# Antibody substitutions against sporulation protein YqfC

The target is YqfC, a sporulation protein from Bacillota; the sequence shown may be a single domain of it.

Target sequence: MDLRRGVSEALDLPKEIMLDLPLISLMGREEITIENHKGILTYGEESIRIGTKAGTLCIRGEDLGLKQLTTDVLVITGKVVALEFLT

Starting antibody Fv: VH: QVQLVQSGAEVKKPGASVKVSCKASGYTFNDYMMNWVRQATGQGLEWMGGMLVKFGLTGYAQKFQGRVTMTTNTAISTAYMELSSLRSEDTAVYYCVRGANSIDPEARKNRTSPWGQGTLVTVSS VL: QSVLTQPPSASGTPGQRVTISCSGSSSNSDLEDVSWYQQLPGTAPKLLIYSKNKRASGVPDRFSGSKSGTSASLAIGGLQSEDEADYYCAALDPSERLGSVFGGGTRLTVL

Folding the sequences together gives this model.
């Protein structure tokens, strides 16, 4: 199932821009998926920072951990408290 | 029981390289980050770098960038740290340290961060 | 590279409560994922506290951690002679990929 299509309709952005932007999906507050990421910058239990074309994304929470990392997809599990773009 | 067993002490001359091994047992090797930390005699702890083992992703402290390489052989659950262009100020005890965080959420419920016994590397002429 | 500052020494008598501070640099970031380590003489360090205030497995509850902004503290209640050791804080170092940084260490003497 293509999650980008669902998010794309909600945001109504041009497809070319959507393919370059990070696609962020939450399943409750327990799992977050980031597509189109530029890799992990820092890796902690309370904070994970990810590079994206839209800037550095900081996931804040408790018991955070990396479930999956591929060239396209990054999955974090744990108790998510906040998402923040730094600068 | 989780154990990290490191290779033995090394004596090296300036300009040489050293490769320290760290054999892990008692846990799923790929599920954790492996770090390397050193301590010169009478000095504090210094993070050198680490690896998210499953993904082969490394990060190195800038002080060691270009001189340090961290690798693994997952078939034998062993991590390696190689430091090149050795100088006398590289004389230290080198530790491997398993991170407390696991990619398995169930393993995160019991947090430990075991350290290897340390490997003394002496750099002298 | 980020810098964590600790007092070089601390002291107390048996039964007292002692605190050891750990301060981040005056950079734009808070301390993140603060941990504390105990190093007894001649041994490898041992994890005491992770995630600023959570005790590692097997650590007595007289050890506690806290954090406020760019400052963190380790508290040792009911001080015992075997607590005489070097103590290090550590935190994420966002200037380096997967980065961590240690404080300079605090030598605790039990009088």
């Amino acid at each position: 199932m293509d999650l980008r299509r669902g998010v794309s309709e909600a945001l109504d952005l041009p497809k070319e821009i959507m393919l370059d932007l990070p696609l962020i999906s939450l399943m409750g507050r327990e799992e977050i998926t980031i597509e189109n990421h530029k890799g992990i910058l820092t890796y902690g239990e309370e904070s994970i920072r990810i590079g994206t074309k839209a800037g550095t994304l900081c996931i804040r929470g408790e018991d955070l951990g990396l479930k999956q990392l591929t060239t396209d997809v990054l999955v974090i599990t744990g108790k998510v408290v906040a998402l923040e773009f730094l600068t | 029981q989780v154990q990290l067993v490191q290779s033995g002490a090394e004596v090296k001359k300036p300009g040489a390289s050293v490769k320290v091994s760290c054999k892990a047992s008692g846990y799923t090797f790929n599920d954790y980050m492996m770090n390397w930390v050193r301590q010169a005699t009478g000095q504090g702890l210094e993070w050198m770098g680490g690896m998210l083992v499953k993904f082969g992703l490394t990060g190195y402290a800038q002080k060691f960038q270009g001189r340090v390489t961290m690798t693994t052989n997952t078939a034998i659950s062993t991590a390696y740290m190689e430091l090149s262009s050795l100088r006398s100020e590289d004389t230290a005890v080198y530790y491997c340290v398993r991170g407390a965080n696991s990619i398995d959420p169930e393993a995160r419920k019991n947090r430990t961060s075991p350290w290897g016994q340390g490997t003394l590397v002496t750099v002298s002429s | 590279q980020s810098v964590l500052t600790q007092p070089p020494s601390a002291s107390g008598t048996p039964g007292q409560r002692v605190t050891i501070s750990c301060s981040g640099s005056s950079s734009n970031s808070d301390l993140e994922d603060v941990s504390w380590y105990q190093q007894l003489p001649g041994t490898a360090p041992k994890l005491l506290i992770y995630s600023k205030n959570k005790r590692a497995s097997g650590v007595p509850d007289r050890f506690s951690g806290s954090k406020s902004g760019t400052s963190a503290s380790l508290a040792i209640g009911g001080l015992q002679s075997e607590d005489e050791a070097d103590y290090y804080c550590a935190a994420l170092d966002p200037s380096e990929r997967l980065g961590s940084v240690f404080g300079g260490g605090t030598r605790l003497t039990v009088l």

The site centers on two largely strand-forming stretches of the target, L41 to R49 and R60 to L69. It combines hydrophobic side chains (Y43, L66, L69) with acidic ones (E45, E46, D63) and basic ones (R49, R60).

Nothing here is measured: all structures and effects on binding are model predictions. Each variant is built on the reference, the best design so far, and compared with it. Binder residues are marked VH or VL and numbered sequentially along each chain; unmarked residues are the target's.

## VH N101T

What happens when threonine replaces this CDR-H3 asparagine?

Result: The modelled interface improves, and the variant becomes the reference. VH N101 rests against E45 and hydrogen-bonds to the L64 backbone. Threonine gives up that bond but contacts both Y43 and E45, while neighboring VH S102 gains a backbone hydrogen bond to Y43. A compact side chain with a methyl group may fit better beside the tyrosine ring.

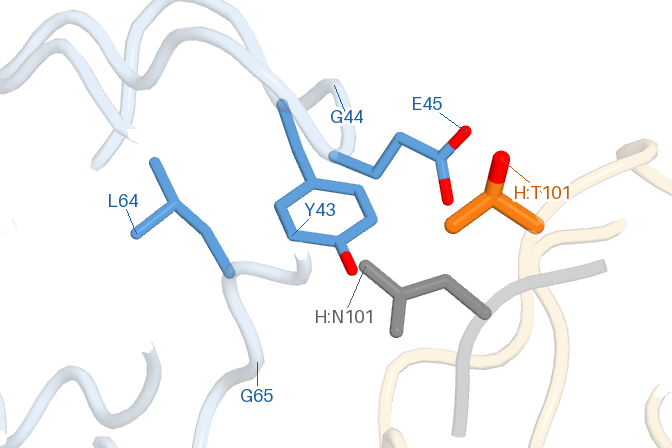
VH N101T near target Y43, E45 and L64, with the old side chain gray, the new one orange and target residues blue. Dashes in these pictures mark polar contacts in a single prediction; a bond that most other predictions lack is treated as absent in the text.

## VL L98A

How does the design fare with alanine at this CDR-L3 position?

Result: Predicted affinity decreases sharply. VL L98 forms a backbone-to-backbone hydrogen bond with L41, whereas alanine only grazes L41 and T42. Alanine has the same backbone groups, so the leucine side chain probably helps position the loop.

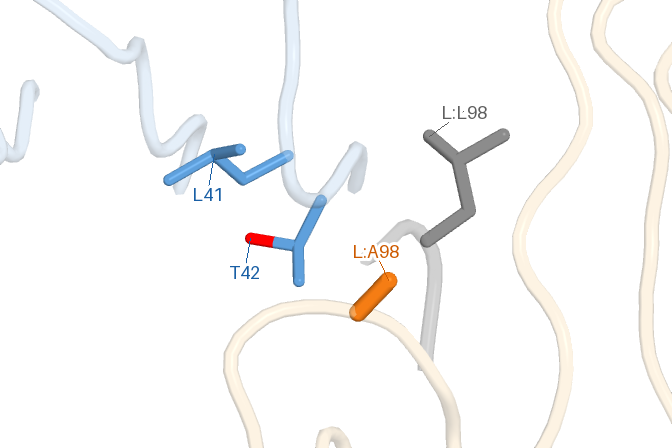
VL L98A near target L41 and T42, with the old binder laid onto the new pose.

## VH F55I

What does exchanging an aromatic ring for a branched side chain do in CDR-H2?

Result: The substitution is computed to be strongly unfavorable. VH F55 lies across L66, Q68 and L69, but isoleucine reaches only L69. This patch appears to need the breadth of a ring as well as hydrophobicity.

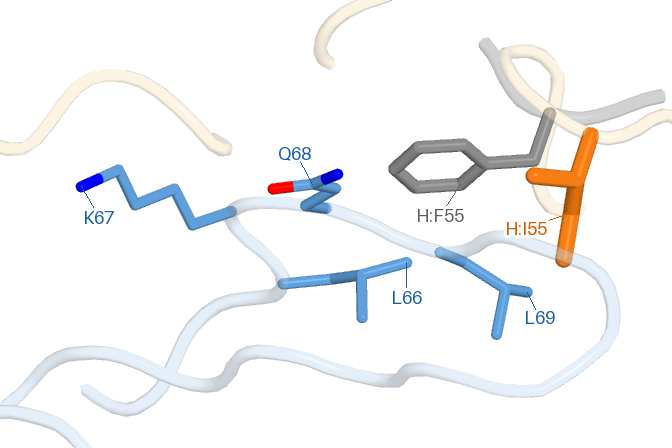
VH F55I beside target L66, K67, Q68 and L69.

## VH M33P + T101M

What follows from proline in CDR-H1 and methionine in CDR-H3?

Result: The modelled interface deteriorates greatly. VH M33 loses its faint contact with Y43. VH M101 adds G44 to the Y43 and E45 contacts, but the backbone bonds from VH S102 to Y43 and VH I103 to L66 disappear. Either substitution could be shifting the loops.

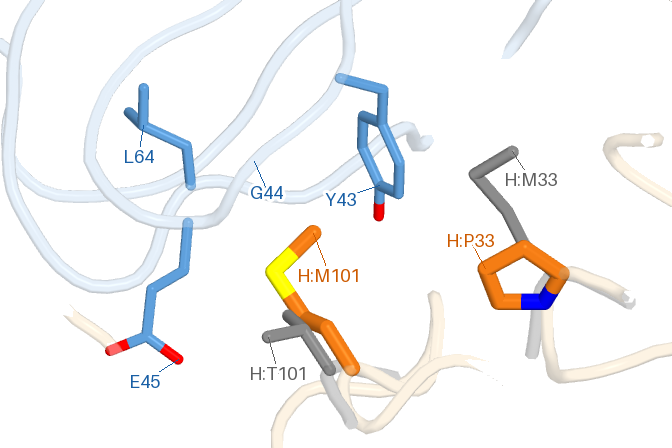
VH M33P + T101M near target Y43, G44, E45 and L64.

## VH T101I + VL L92V

What is the effect of isoleucine in CDR-H3 together with valine in CDR-L3?

Result: Predicted affinity decreases. VH I101 keeps the E45 contact but loses Y43, while VL V92 touches T42 just as leucine does. The lost tyrosine contact may contribute, though the two substitutions cannot be separated.

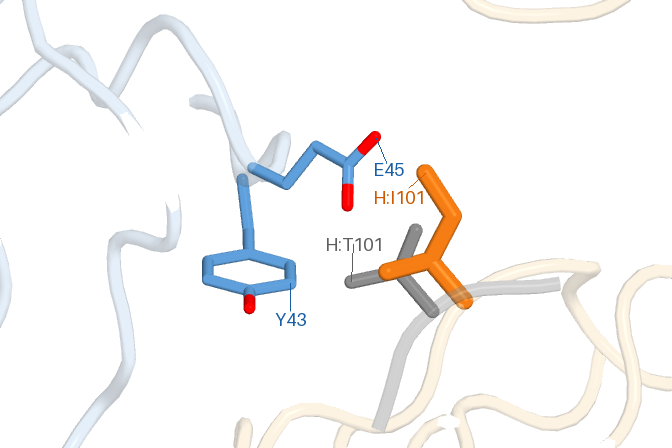
VH T101I beside target Y43 and E45.

## VH T101R + VL L98I

How do arginine in CDR-H3 and isoleucine in CDR-L3 perform together?

Result: This pair is computed to be unfavorable. VH R101 forms a salt bridge with E45, and VL I98 preserves the backbone bond to L41. However, VH positions 101, 102 and 103 all lose contacts with Y43, which may outweigh the new charge pair.

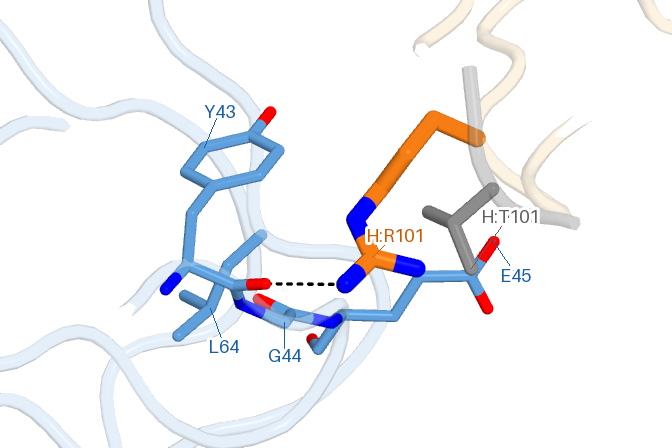
VH T101R near target Y43, G44, E45 and L64.

## VH M33Q

What does glutamine do in place of this CDR-H1 methionine?

Result: Predicted affinity is essentially unchanged, and the reference stays. VH M33 only brushes Y43, and glutamine makes no lasting target contact, so little seems to be at stake.

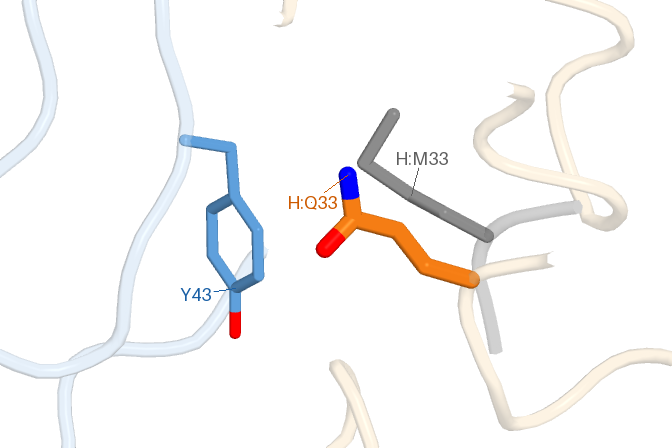
VH M33Q near target Y43.

## VL E96Y

What comes of trading a CDR-L3 glutamate for tyrosine?

Result: The modelled interface holds about level, so the substitution is not kept. Glutamate skims L41, and tyrosine skims L41 and T42. The position seems too peripheral for a ring to add much.

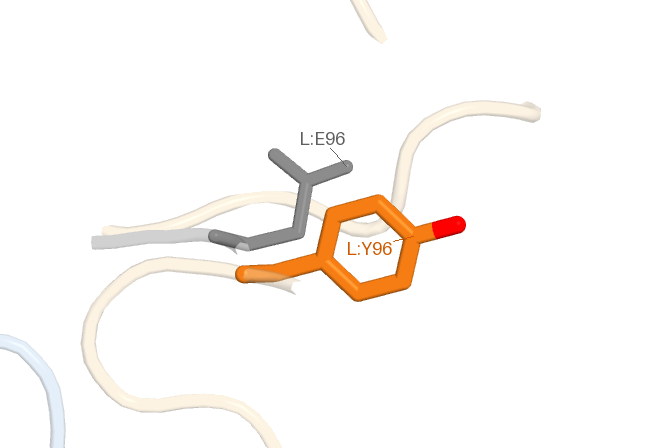
VL E96Y, with no target residue close enough to be drawn.

## VH F55N + VL D30A

How does the design respond to asparagine in CDR-H2 and alanine in CDR-L1?

Result: Predicted affinity decreases steeply, and the model cannot place the binder reliably. The pair removes the ring covering L66, Q68 and L69, along with the aspartate that hydrogen-bonds to S47 and pairs with R49. Given VH F55I, losing the ring is a plausible cause.

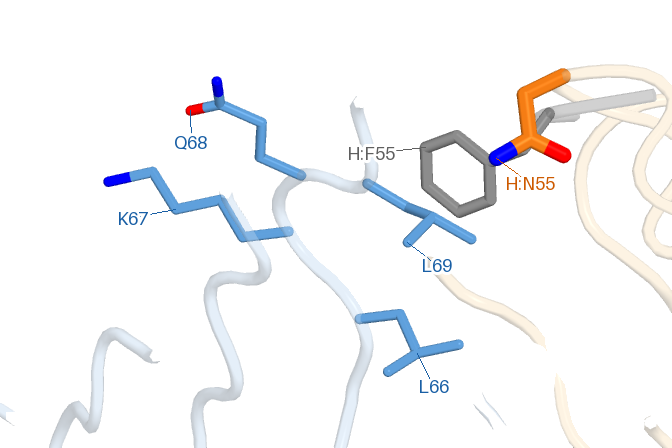
VH F55N near target L66, Q68 and L69, with the variant laid onto the earlier design's pose.

## VL D30P

What happens with proline at this CDR-L1 position?

Result: The substitution is computed to be favorable and joins the reference. Proline abandons the aspartate's bonds to S47 and R49 and has no steady target contact. Elsewhere, contacts appear between VH L52 and Y43, VH L57 and L69, and VH P105 and T77. Proline may restrain the loop and adjust the pose; local contacts do not explain the gain.

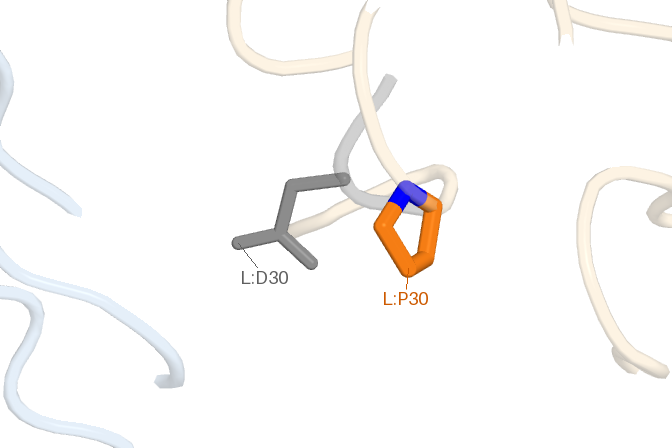
VL D30P, with the old binder laid onto the new pose and no target residue close enough to be drawn.

## VL L98V

How does valine compare with leucine at this CDR-L3 position?

Result: The modelled interface deteriorates markedly. Valine touches L41 but lacks the backbone bond, and VL L92 and VL P94 lose contacts with G44 and R49. Alanine also loses that bond while isoleucine keeps it, suggesting that the bond depends on a sufficiently large side chain.

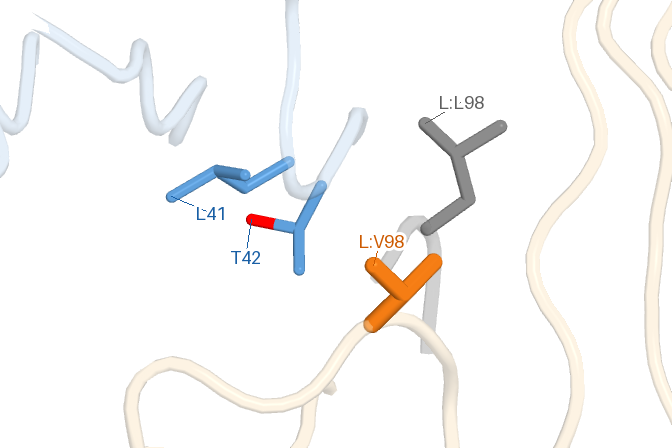
VL L98V near target L41 and T42, with the old binder laid onto the new pose.

## VL E32K + D33H

What if lysine and histidine replace two CDR-L1 acids?

Result: The pair is computed to be highly unfavorable, and no dependable pose emerges. In the reference, VL E32 forms salt bridges with R49 and R60, and VL D33 hydrogen-bonds to the backbone of E45, E46 and S47. Lysine would face like charges, and histidine may not reproduce those bonds; either could be responsible.

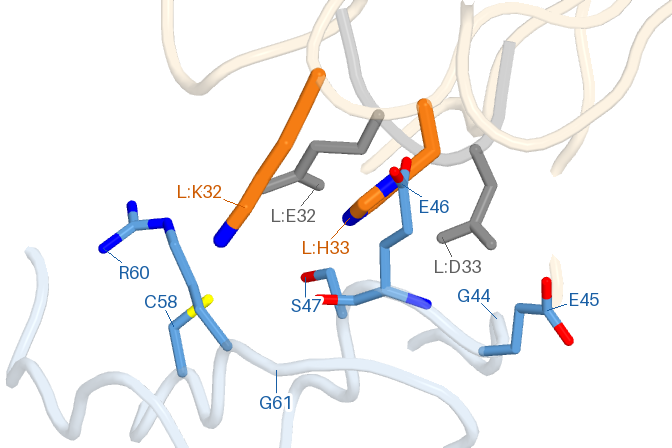
VL E32K + D33H near target E45, E46, S47 and R60, with the variant laid onto the earlier design's pose.

## VH F55V + VL L92F

What results from valine in CDR-H2 and phenylalanine in CDR-L3?

Result: There is a large decrease in predicted affinity. VH V55 retains L69 but loses L66, while VL F92 contacts T42 and Y43 instead of Y43 and G44. The reduced coverage resembles VH F55I, although the VL substitution may also contribute.

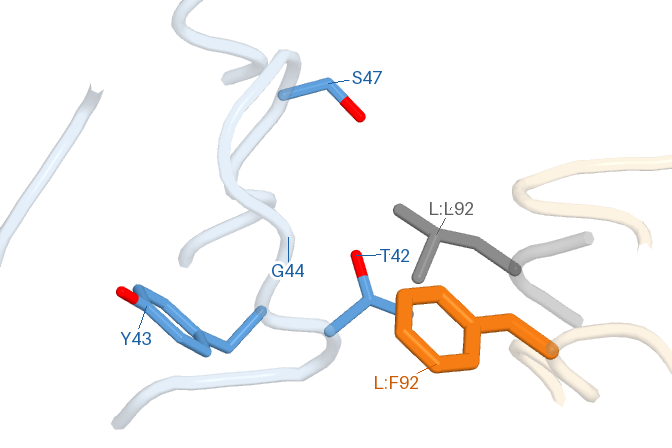
VL L92F beside target T42, Y43, G44 and S47.

## VH I103A

What is the effect of shortening this CDR-H3 isoleucine to alanine?

Result: Predicted affinity stays about the same, and the reference is retained. Isoleucine contacts Y43 and makes a backbone bond with L66, whereas alanine only grazes G65, L66 and T77. VH F55 gains Q68, but the contacts do not clearly explain this tolerance.

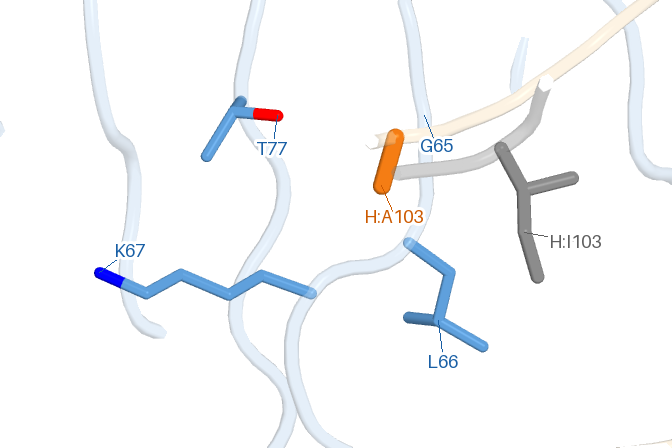
VH I103A near target G65, L66 and T77, with the old binder laid onto the new pose.

## VH M33Q + L57Y

How does glutamine in CDR-H1 combine with tyrosine in CDR-H2?

Result: Predicted affinity increases, and both substitutions enter the reference. VH Q33 gives up methionine's contact with Y43. VH L57 touches only L69, but tyrosine spans G39, I40 and L69 and hydrogen-bonds to the I40 backbone; VH F55 also gains K67 and Q68. Since VH M33Q alone is neutral on an earlier reference, the tyrosine is the likelier source of the gain.

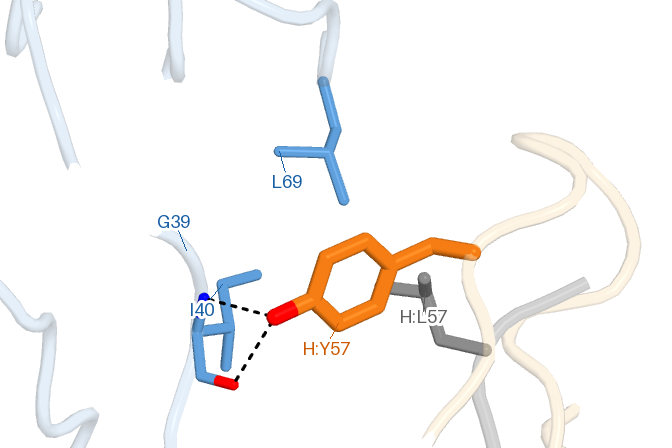
VH L57Y beside target G39, I40 and L69.

## VL G99V

What happens when this CDR-L3 glycine becomes valine?

Result: The modelled interface deteriorates. Glycine's backbone bond with L41 disappears, valine makes no steady contact, and VL P94 leaves T42. The loop may need a backbone shape that glycine adopts more easily.

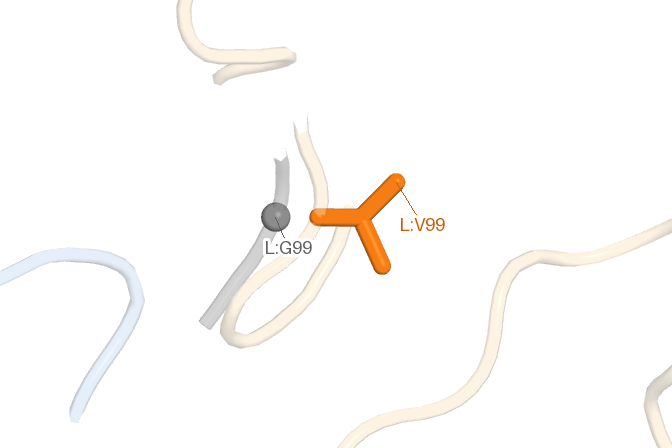
VL G99V, with no target residue close enough to be drawn.

## VH F55P + VL L92D

How do proline in CDR-H2 and aspartate in CDR-L3 fare?

Result: The combination is computed to be very unfavorable, leaving the pose uncertain. It removes the ring spanning L66 to L69 and puts a charge where leucine rests on T42. Both plausibly cost nonpolar contact, but their shares are unknown.

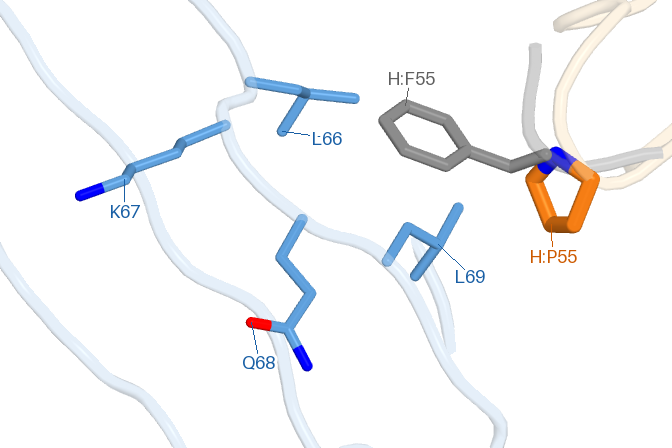
VH F55P near target L66, K67, Q68 and L69, with the variant laid onto the earlier design's pose.

## What this target wants from a binder

The best design carries VH M33Q + L57Y + N101T and VL D30P. Its modelled interface is confidently placed and greatly improved over the start.

Final sequence: VH: QVQLVQSGAEVKKPGASVKVSCKASGYTFNDYQMNWVRQATGQGLEWMGGMLVKFGYTGYAQKFQGRVTMTTNTAISTAYMELSSLRSEDTAVYYCVRGATSIDPEARKNRTSPWGQGTLVTVSS VL: QSVLTQPPSASGTPGQRVTISCSGSSSNSPLEDVSWYQQLPGTAPKLLIYSKNKRASGVPDRFSGSKSGTSASLAIGGLQSEDEADYYCAALDPSERLGSVFGGGTRLTVL

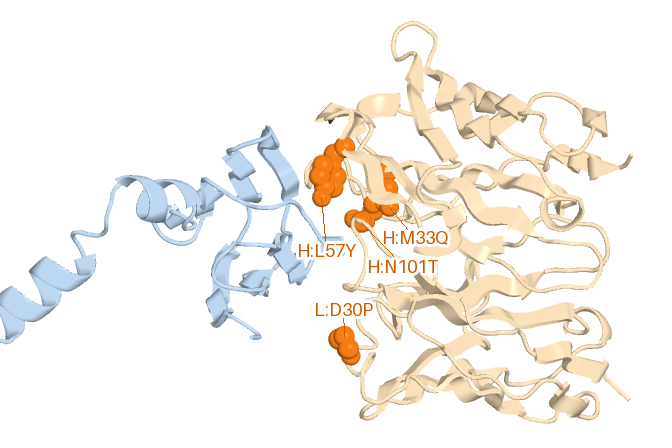
The whole final complex, with the target pale blue, the binder pale orange and side chains that differ from the start as orange spheres.

The predictions favor two aromatic residues in CDR-H2: VH F55 across L66 to L69, and VH Y57 reaching G39 and I40. In CDR-H3 they favor a small polar threonine at VH 101 beside E45. VH R108 and VH R111 also form salt bridges with E45, though no variant tests them.

In CDR-L3, the models favor VL L98 and VL G99, whose backbones bond to L41. In CDR-L1, they favor VL P30 and keeping the acidic pair, of which VL E32 faces R49. VH Q33, VH A103 and VL Y96 each appear tolerated.

The predictions argue against removing the VH F55 ring, shrinking VL L98 or enlarging VL G99. Larger residues at VH 101 and replacement of the VL 32 and 33 acids also fare poorly, though only in paired substitutions. An extra salt bridge does not guarantee higher predicted affinity here; aromatic coverage and the CDR-L3 backbone bonds appear to matter more.